Interviewer: What is the target?

Designer: A galectin-3-like protein, isoform X1, from Rhinatrema bivittatum, or possibly one domain of it. The binder is a nanobody.

Interviewer: Here are the sequences, each numbered sequentially along its chain.

Target: MADVQRSEYRKPLNLFMDHRIKITVVGELLVNSNRFSINLVKDDKNTALHFNPRIRDSRTIVCNTKIDGVWGQEEKQEDNVPFTSGQKFKIDIECEEDYFKVYVDGKHVVTYKARYKPMSDINFLTVTGDFTVTQASISRKY

Starting nanobody: EVQLVESGGGLVQAGGSLRLSCVASGIGANLDFMAWYRQPPGNERDWVATIFDDRTNYADSVKGRFTVSRDNAKNTLYLQMNSLEPEDTATYYCWDFNKDIWGQGTLVTVSS

Folding the sequences together gives this model.
């Protein structure tokens, strides 16, 4: 592979993470988008949540975890993929003690059991692929 | 618009102490998710400390010497710096994570 530059949004979480917070990502899918991912990352070898909507190829949402450089088994969801090229949307990731709940424009999309612990080790939010981030924030859940 | 203004920097001898303040003002100002960073002369900004709720975290280089705190009634974030070393010389900035805004900074010079 030649040196391919992909769109990447990266925001340090400055160790704000725990099981009581919600991460909100607001942005827009590019026209003719194929896929993007929102990632909660400790470091290059460890990704606690890889949330990867695939839009044109398969219309699936793929979630996975990378531990010590090794991806686990993909969890796929095919019937609830609420993403359309060129549209804006709001993605909320609610962190629970044992899982992540992902909502798109207020509607639940996936619940993913946390494989990487502790969540307090998560250091970065990244967004890659055909998605332009306009705002990323955190708040307390109820 | 939200503004962050740091103060309390100055010249201090090694082993001394300073307390920095960061006042948040404007509509929507709050101290929910705040951090201190510092920029040594000629270097990149380095993370120093983070505070939210009842939690704090510190860079290893300052742990045990620096304390972050806040007074929500005054909308003010503090950094208490003890046992200062020449390597702590830097411009110190406060940062609001959610709004992604920085203060103008306050210079701390630690002389040997």
């Amino acid at each position: 592979m030649a040196d391919v530059q992909r769109s990447e949004y990266r925001k340090p979480l400055n160790l704000f993470m725990d099981h009581r917070i919600k991460i909100t990502v607001v942005g827009e899918l590019l026209v003719n988008s194929n896929r993007f991912s929102i990632n909660l990352v400790k470091d290059d070898k460890n990704t606690a949540l890889h949330f990867n909507p695939r839009i044109r190829d398969s219309r699936t949402i793929v979630c996975n975890t990378k531990i010590d450089g090794v991806w686990g088994q993909e969890e796929k969801q095919e019937d609830n993929v609420p993403f359309t090229s060129g549209q804006k949307f709001k993605i909320d990731i609610e962190c629970e003690e044992d899982y992540f709940k992902v909502y798109v424009d207020g509607k639940h999309v996936v619940t993913y059991k946390a494989r990487y612990k502790p969540m307090s080790d998560i250091n970065f939010l990244t967004v890659t692929g055909d998605f332009t981030v306009t705002q990323a924030s955190i708040s307390r859940k109820y | 618009e939200v503004q962050l203004v740091e103060s309390g920097g100055g010249l201090v001898q090694a082993g001394g102490s300073l307390r920095l303040s960061c006042v948040a003002s404007g509509i929507g100002a709050n101290l929910d998710f705040m951090a201190w960073y510092r920029q040594p002369p000629g270097n990149e900004r380095d993370w120093v400390a983070t505070i939210f709720d009842d939690r704090t975290n510190y860079a290893d280089s300052v742990k045990g010497r620096f304390t972050v705190s806040r007074d929500n009634a005054k909308n003010t974030l503090y950094l208490q710096m003890n046992s200062l070393e020449p390597e702590d010389t830097a411009t110190y900035y406060c940062w609001d994570f959610n709004k992604d805004i920085w203060g103008q900074g306050t210079l701390v010079t630690v002389s040997s």

Where is the site?

Designer: It spans the target's strand and loop residues from Lys11 to Ile21, plus the strand from Ala136 to Arg140. All mutations are in the nanobody, and the partners they touch are the target's. Structures and binding changes alike come from a model's prediction of each variant's interface, not from measurement.

Interviewer: The first step is Thr50Pro, Asp53Tyr and Asn57Arg in CDR2, with Phe97Tyr in CDR3.

Designer: Thr50 touches Phe16, Asp53 forms a salt bridge with Arg140, and Asn57 meets Leu15. Phe97 lies among Lys11, Leu13, Phe16, Ser137 and Ile138. The set is predicted to strengthen binding and becomes the incumbent, the best design so far. Pro50 also reaches Leu15, and Tyr53 rests against Arg140. Arg57 and Tyr97 hydrogen-bond to the backbone of Asn14 and Pro12, respectively, which may outweigh the lost salt bridge.

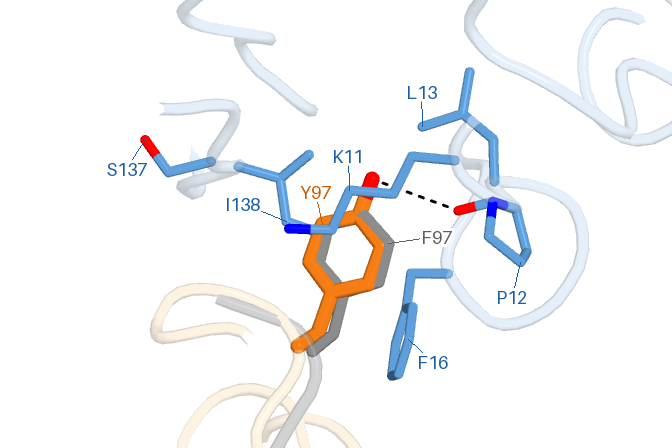
Phe97Tyr near target Lys11, Pro12 and Phe16, with the old side chain gray, the new one orange and the target blue. The close-ups each come from a single predicted structure, whose polar contacts are dashed; the description keeps to bonds found in a majority of the models.

Interviewer: What about Tyr53Gly, Arg55Ser, Tyr97Phe and Asn98Asp?

Designer: Besides the tyrosines' contacts, Arg55 pairs with Asp18, and Asn98 bonds to the Ile138 backbone. The calculation strongly disfavors this. No reliable pose emerges, perhaps because so many anchors change together.

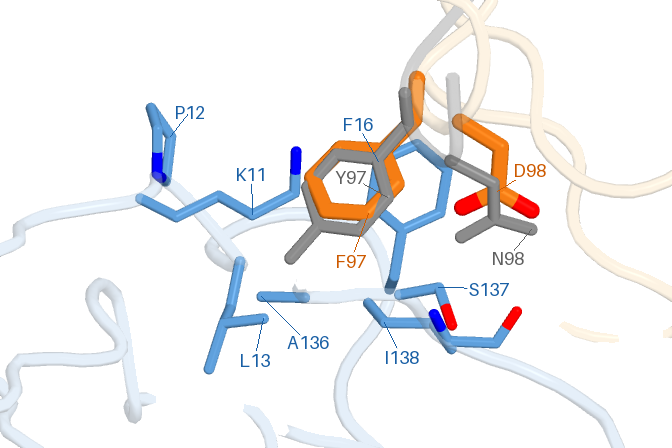
Tyr97Phe and Asn98Asp beside target Pro12, Ser137 and Ile138.

Interviewer: And Asp32Glu with Ile51Trp?

Designer: Asp32, in CDR1, has no stable partner, and Ile51 only grazes Phe16. The pair is favored by the calculation and carried forward. The new residues touch no more than the old, so contacts don't explain it.

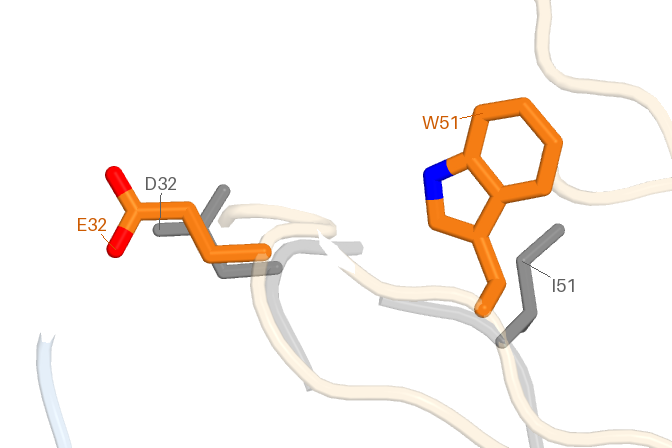
Ile51Trp and Asp32Glu, with no target residue near enough to draw.

Interviewer: Next comes Phe33Met with Tyr97Asn.

Designer: Phe33 covers Phe16, Ile138 and Ser139, and Tyr97 shares the first two. Predicted binding weakens sharply, leaving the pose uncertain. Flexible methionine and small, polar asparagine probably cover that hydrophobic patch poorly.

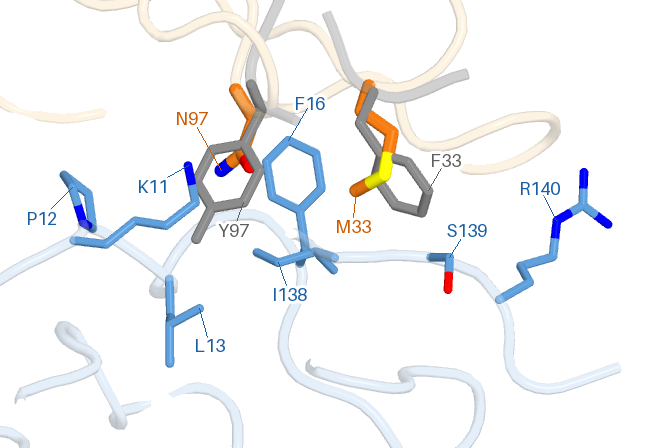
Tyr97Asn and Phe33Met around target Phe16 and Ile138.

Interviewer: How do Phe52Leu, Tyr53Asp, Arg55Ser and Arg57Asp fare?

Designer: The old residues engage Phe16, Arg140, Asp18 and Asn14, in that order. This is heavily disfavored, and the model cannot place the nanobody with confidence. Removing arginines and adding acids may be costly near the negative Asp18.

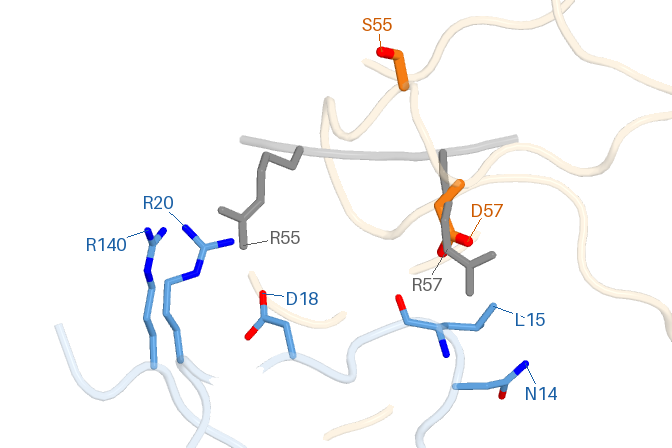
Arg57Asp and Arg55Ser laid onto the earlier pose, near target Asn14 and Asp18.

Interviewer: Suppose Pro50Thr and Tyr97Phe restore the starting residues?

Designer: Pro50 sits against Leu15 and Phe16, while Tyr97 bonds to the backbone of Lys11 and Pro12. The reversal is predicted to weaken binding. Thr50 keeps proline's partners, but Phe97 loses the Pro12 bond. That suggests the tyrosine hydroxyl matters, though proline's rigidity could too.

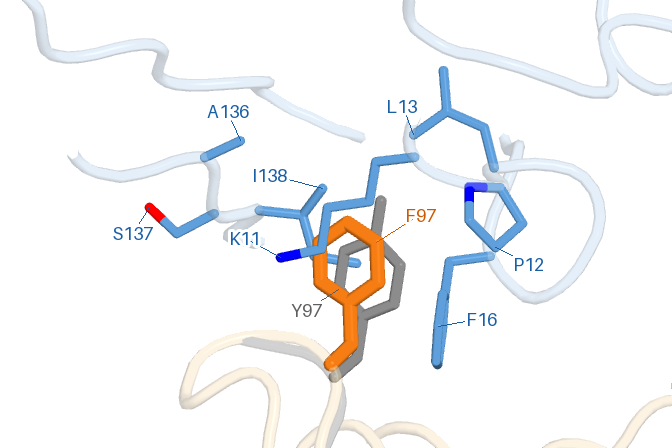
Tyr97Phe among target Lys11, Pro12, Leu13 and Phe16.

Interviewer: What happens with Phe33Ile, Ala35Ser, Tyr97Arg and Asn98Thr?

Designer: Phe33 and Tyr97 cover Phe16, Ala35 brushes Leu15 and Phe16, and Asn98 holds Ile138. The calculation disfavors this by a wide margin and yields no trustworthy pose. Arginine's charge may be unwelcome beside Lys11, but blame cannot be assigned to one mutation.

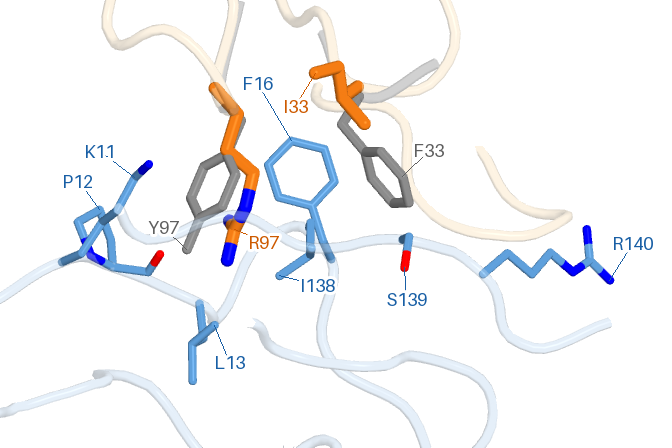
Tyr97Arg and Phe33Ile overlaid on the earlier pose, by target Lys11, Phe16 and Ile138.

Interviewer: And Tyr53Asn with Arg55Ser?

Designer: In the incumbent, Tyr53 lies against Arg140 and bonds to its backbone, while Arg55 pairs with Asp18. Predicted binding weakens. Asn53 still touches Arg140 without the hydrogen bond, and Ser55 has no lasting partner, so both are probably too short.

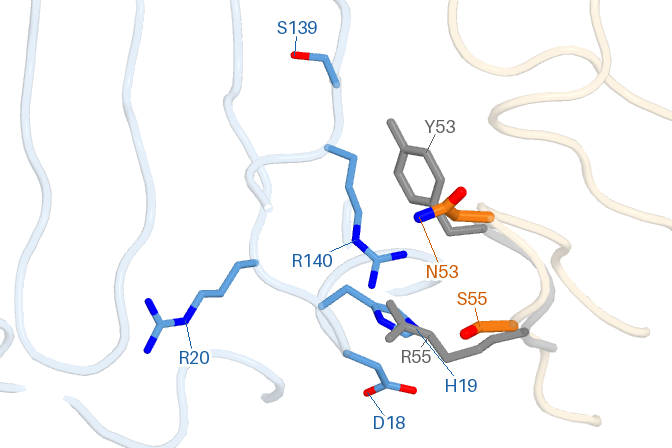
Tyr53Asn and Arg55Ser near target Asp18 and Arg140.

Interviewer: Take Tyr53Ile, Arg55Asn, Arg57Lys and Asn98Pro.

Designer: These positions hold Arg140, Asp18, Asn14 and Ile138, respectively. The variant is strongly disfavored, with no dependable pose. Several polar links are presumably disturbed, and proline could also distort CDR3.

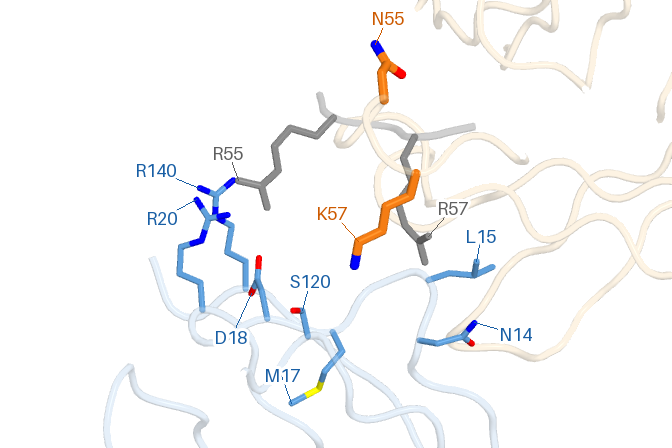
Arg57Lys and Arg55Asn superimposed on the earlier pose, near target Asn14, Leu15 and Asp18.

Interviewer: What of Pro50Phe and Arg57Glu?

Designer: Both old residues touch Leu15, and Arg57 bonds to the Asn14 backbone. The calculation disfavors the pair. Phe50 keeps only Phe16, Glu57 finds no steady partner, and the nanobody's framework Tyr37 loses Leu15. A looser grip on that loop is the likely cost.

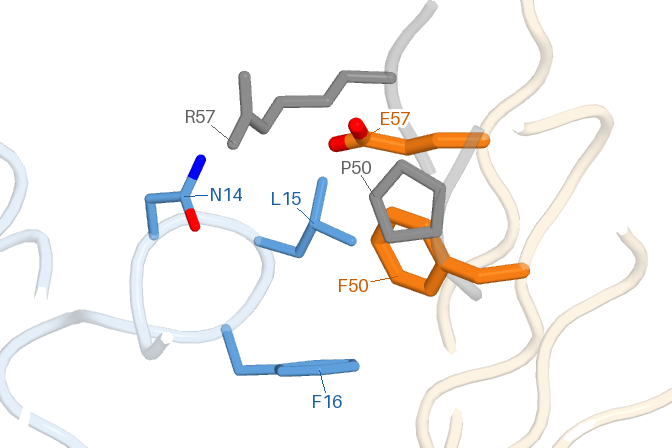
Pro50Phe and Arg57Glu beside target Asn14, Leu15 and Phe16.

Interviewer: Then Phe33Leu with Tyr97Arg?

Designer: Both rings lie on Phe16 and Ile138. Binding is predicted to weaken greatly, and the pose is unresolved. Leucine stays hydrophobic, so I suspect the arginine more, without proof.

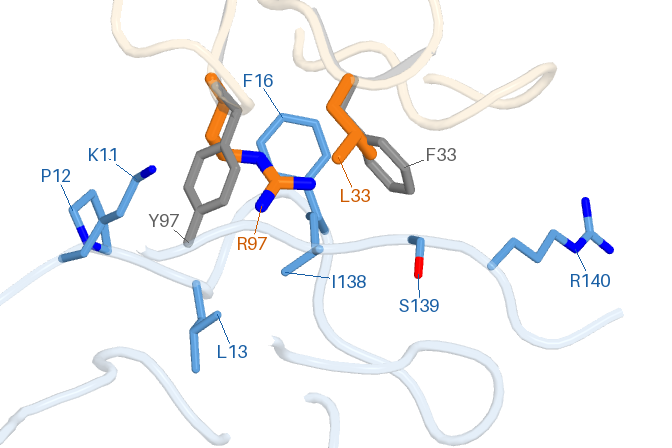
Tyr97Arg and Phe33Leu placed on the earlier pose, near target Lys11, Phe16 and Ile138.

Interviewer: How about Tyr53Leu and Tyr97Leu?

Designer: These tyrosines bond to the backbone of Arg140 and Pro12, respectively. The change is disfavored. The leucines keep much of the packing, and the Lys11 backbone bond survives, but the Arg140 and Pro12 bonds vanish. Hydrophobic contact alone seems insufficient.

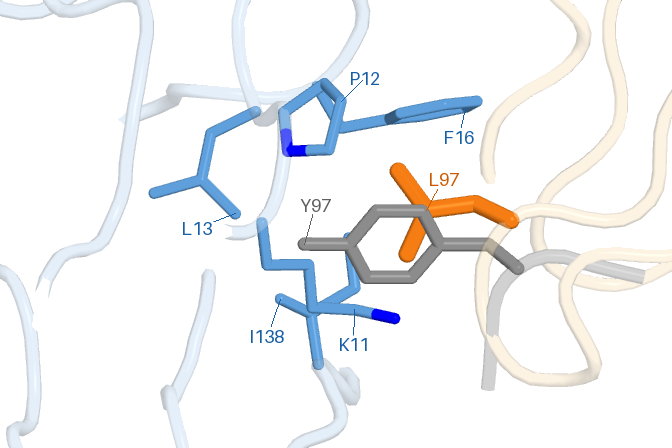
Tyr97Leu near target Lys11, Pro12, Phe16 and Ile138.

Interviewer: The next step pairs Phe33Ile with Lys99Arg.

Designer: Phe33 touches Phe16, Ile138 and Ser139, while Lys99 has no regular partner. This is predicted to strengthen binding greatly, and it becomes the incumbent. Ile33 keeps Phe16 and Ile138, and Arg99 remains unengaged. The nanobody's Phe52 gains Ile21 and Arg140. Its Arg57 adds a bond to the Leu15 backbone and pairs with Asp18, which Arg55 releases. The smaller isoleucine may let CDR2 settle closer, although Arg99 could contribute indirectly.

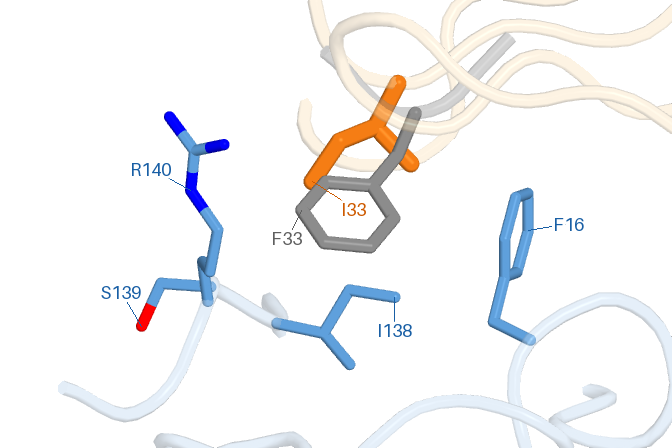
Phe33Ile beside target Phe16, Ile138 and Ser139.

Interviewer: What follows from Ile33Met, Phe52Val, Arg99Asp and Asp100Leu?

Designer: Ile33 and Phe52 both meet Phe16, while Arg99 and Asp100 lack steady contacts. The calculation strongly disfavors this, and the pose shifts. Met33 disengages and Val52 moves to the target's Met17. Leu100 reaches Ala136 through Ile138, apparently too little to offset the lost hold on Phe16.

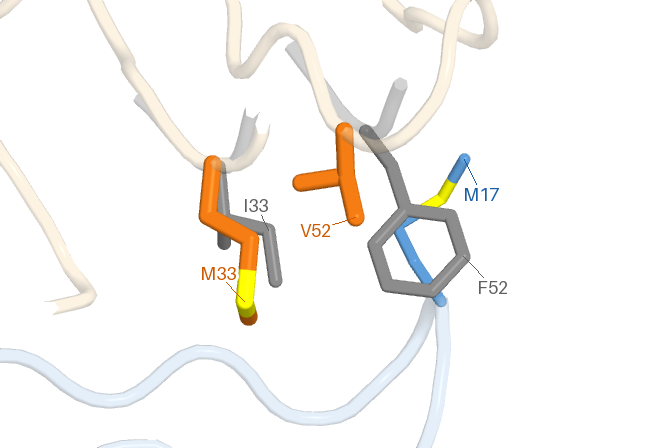
Phe52Val and Ile33Met near target Met17, with the old binder laid onto the new pose.

Interviewer: And Ala35Thr with Tyr97Arg?

Designer: Ala35 skims Leu15, and Tyr97 lies against Lys11, Phe16 and Ile138. Predicted binding falls steeply. In a shifted pose, Arg97 bonds to the Pro12 backbone but leaves Lys11 and Phe16, and the nanobody's Tyr37 and Trp47 lose Leu15. Arginine seems a poor substitute for the ring, though threonine's bulk may also interfere.

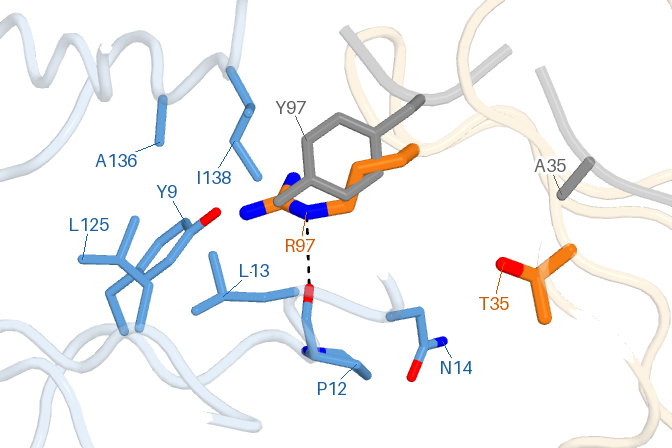
Tyr97Arg and Ala35Thr near target Pro12, Leu13, Asn14 and Ile138.

Interviewer: Consider Ala35Leu, Tyr53Phe, Tyr97Phe and Asp100Glu.

Designer: Ala35 grazes Leu15, Tyr53 meets Arg140, Tyr97 bonds to Pro12, and Asp100 is free. The set is heavily disfavored. Leu35 reaches Phe16, Phe53 adds Ser139, and Glu100 gains a salt bridge with Lys11. However, the Pro12 bond disappears and the nanobody's hold on Leu15 loosens, which probably matters more.

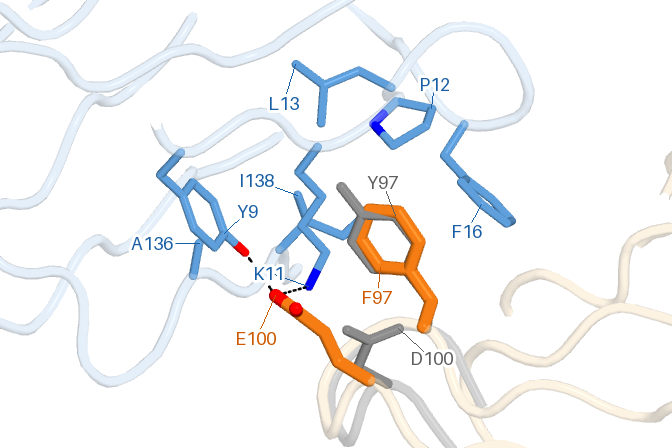
Tyr97Phe and Asp100Glu near target Tyr9, Lys11 and Pro12.

Interviewer: Which design comes out best?

Designer: The incumbent carrying Asp32Glu, Phe33Ile, Thr50Pro, Ile51Trp, Asp53Tyr, Asn57Arg, Phe97Tyr and Lys99Arg. It is predicted to bind far better than the start, with a confidently modelled interface.

Its sequence: EVQLVESGGGLVQAGGSLRLSCVASGIGANLEIMAWYRQPPGNERDWVAPWFYDRTRYADSVKGRFTVSRDNAKNTLYLQMNSLEPEDTATYYCWDYNRDIWGQGTLVTVSS

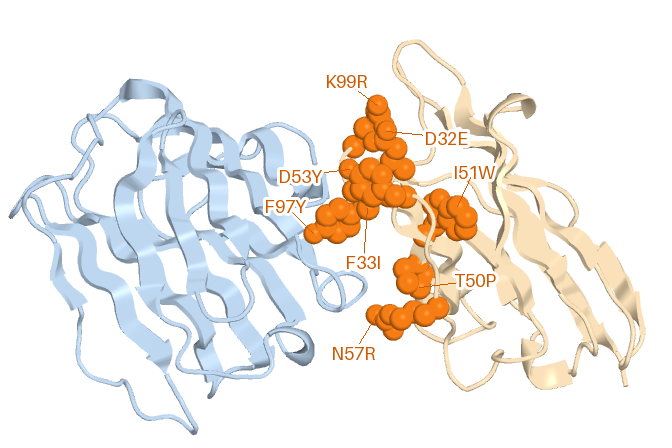
The final complex, with the target pale blue, the binder pale orange and side chains that differ from the start as orange spheres.

Interviewer: So what does this target want from a binder?

Designer: The predictions favor hydrophobic cover over its Leu15, Phe16 and Ile138, supplied by the nanobody's Ile33, Tyr37, Trp47, Pro50, Phe52 and Tyr97. Around that, they favor hydrogen bonds to the target's backbone: Tyr97 to Lys11 and Pro12, Arg57 to Asn14 and Leu15, and Asn98 to Ile138. Tyrosine at 53 suits Arg140, and a CDR2 arginine suits Asp18.

They disfavor variants that replace Tyr97, shrink Phe52, put an acid at 57 or enlarge Ala35. Those mutations always come with others, so each warning is an inference.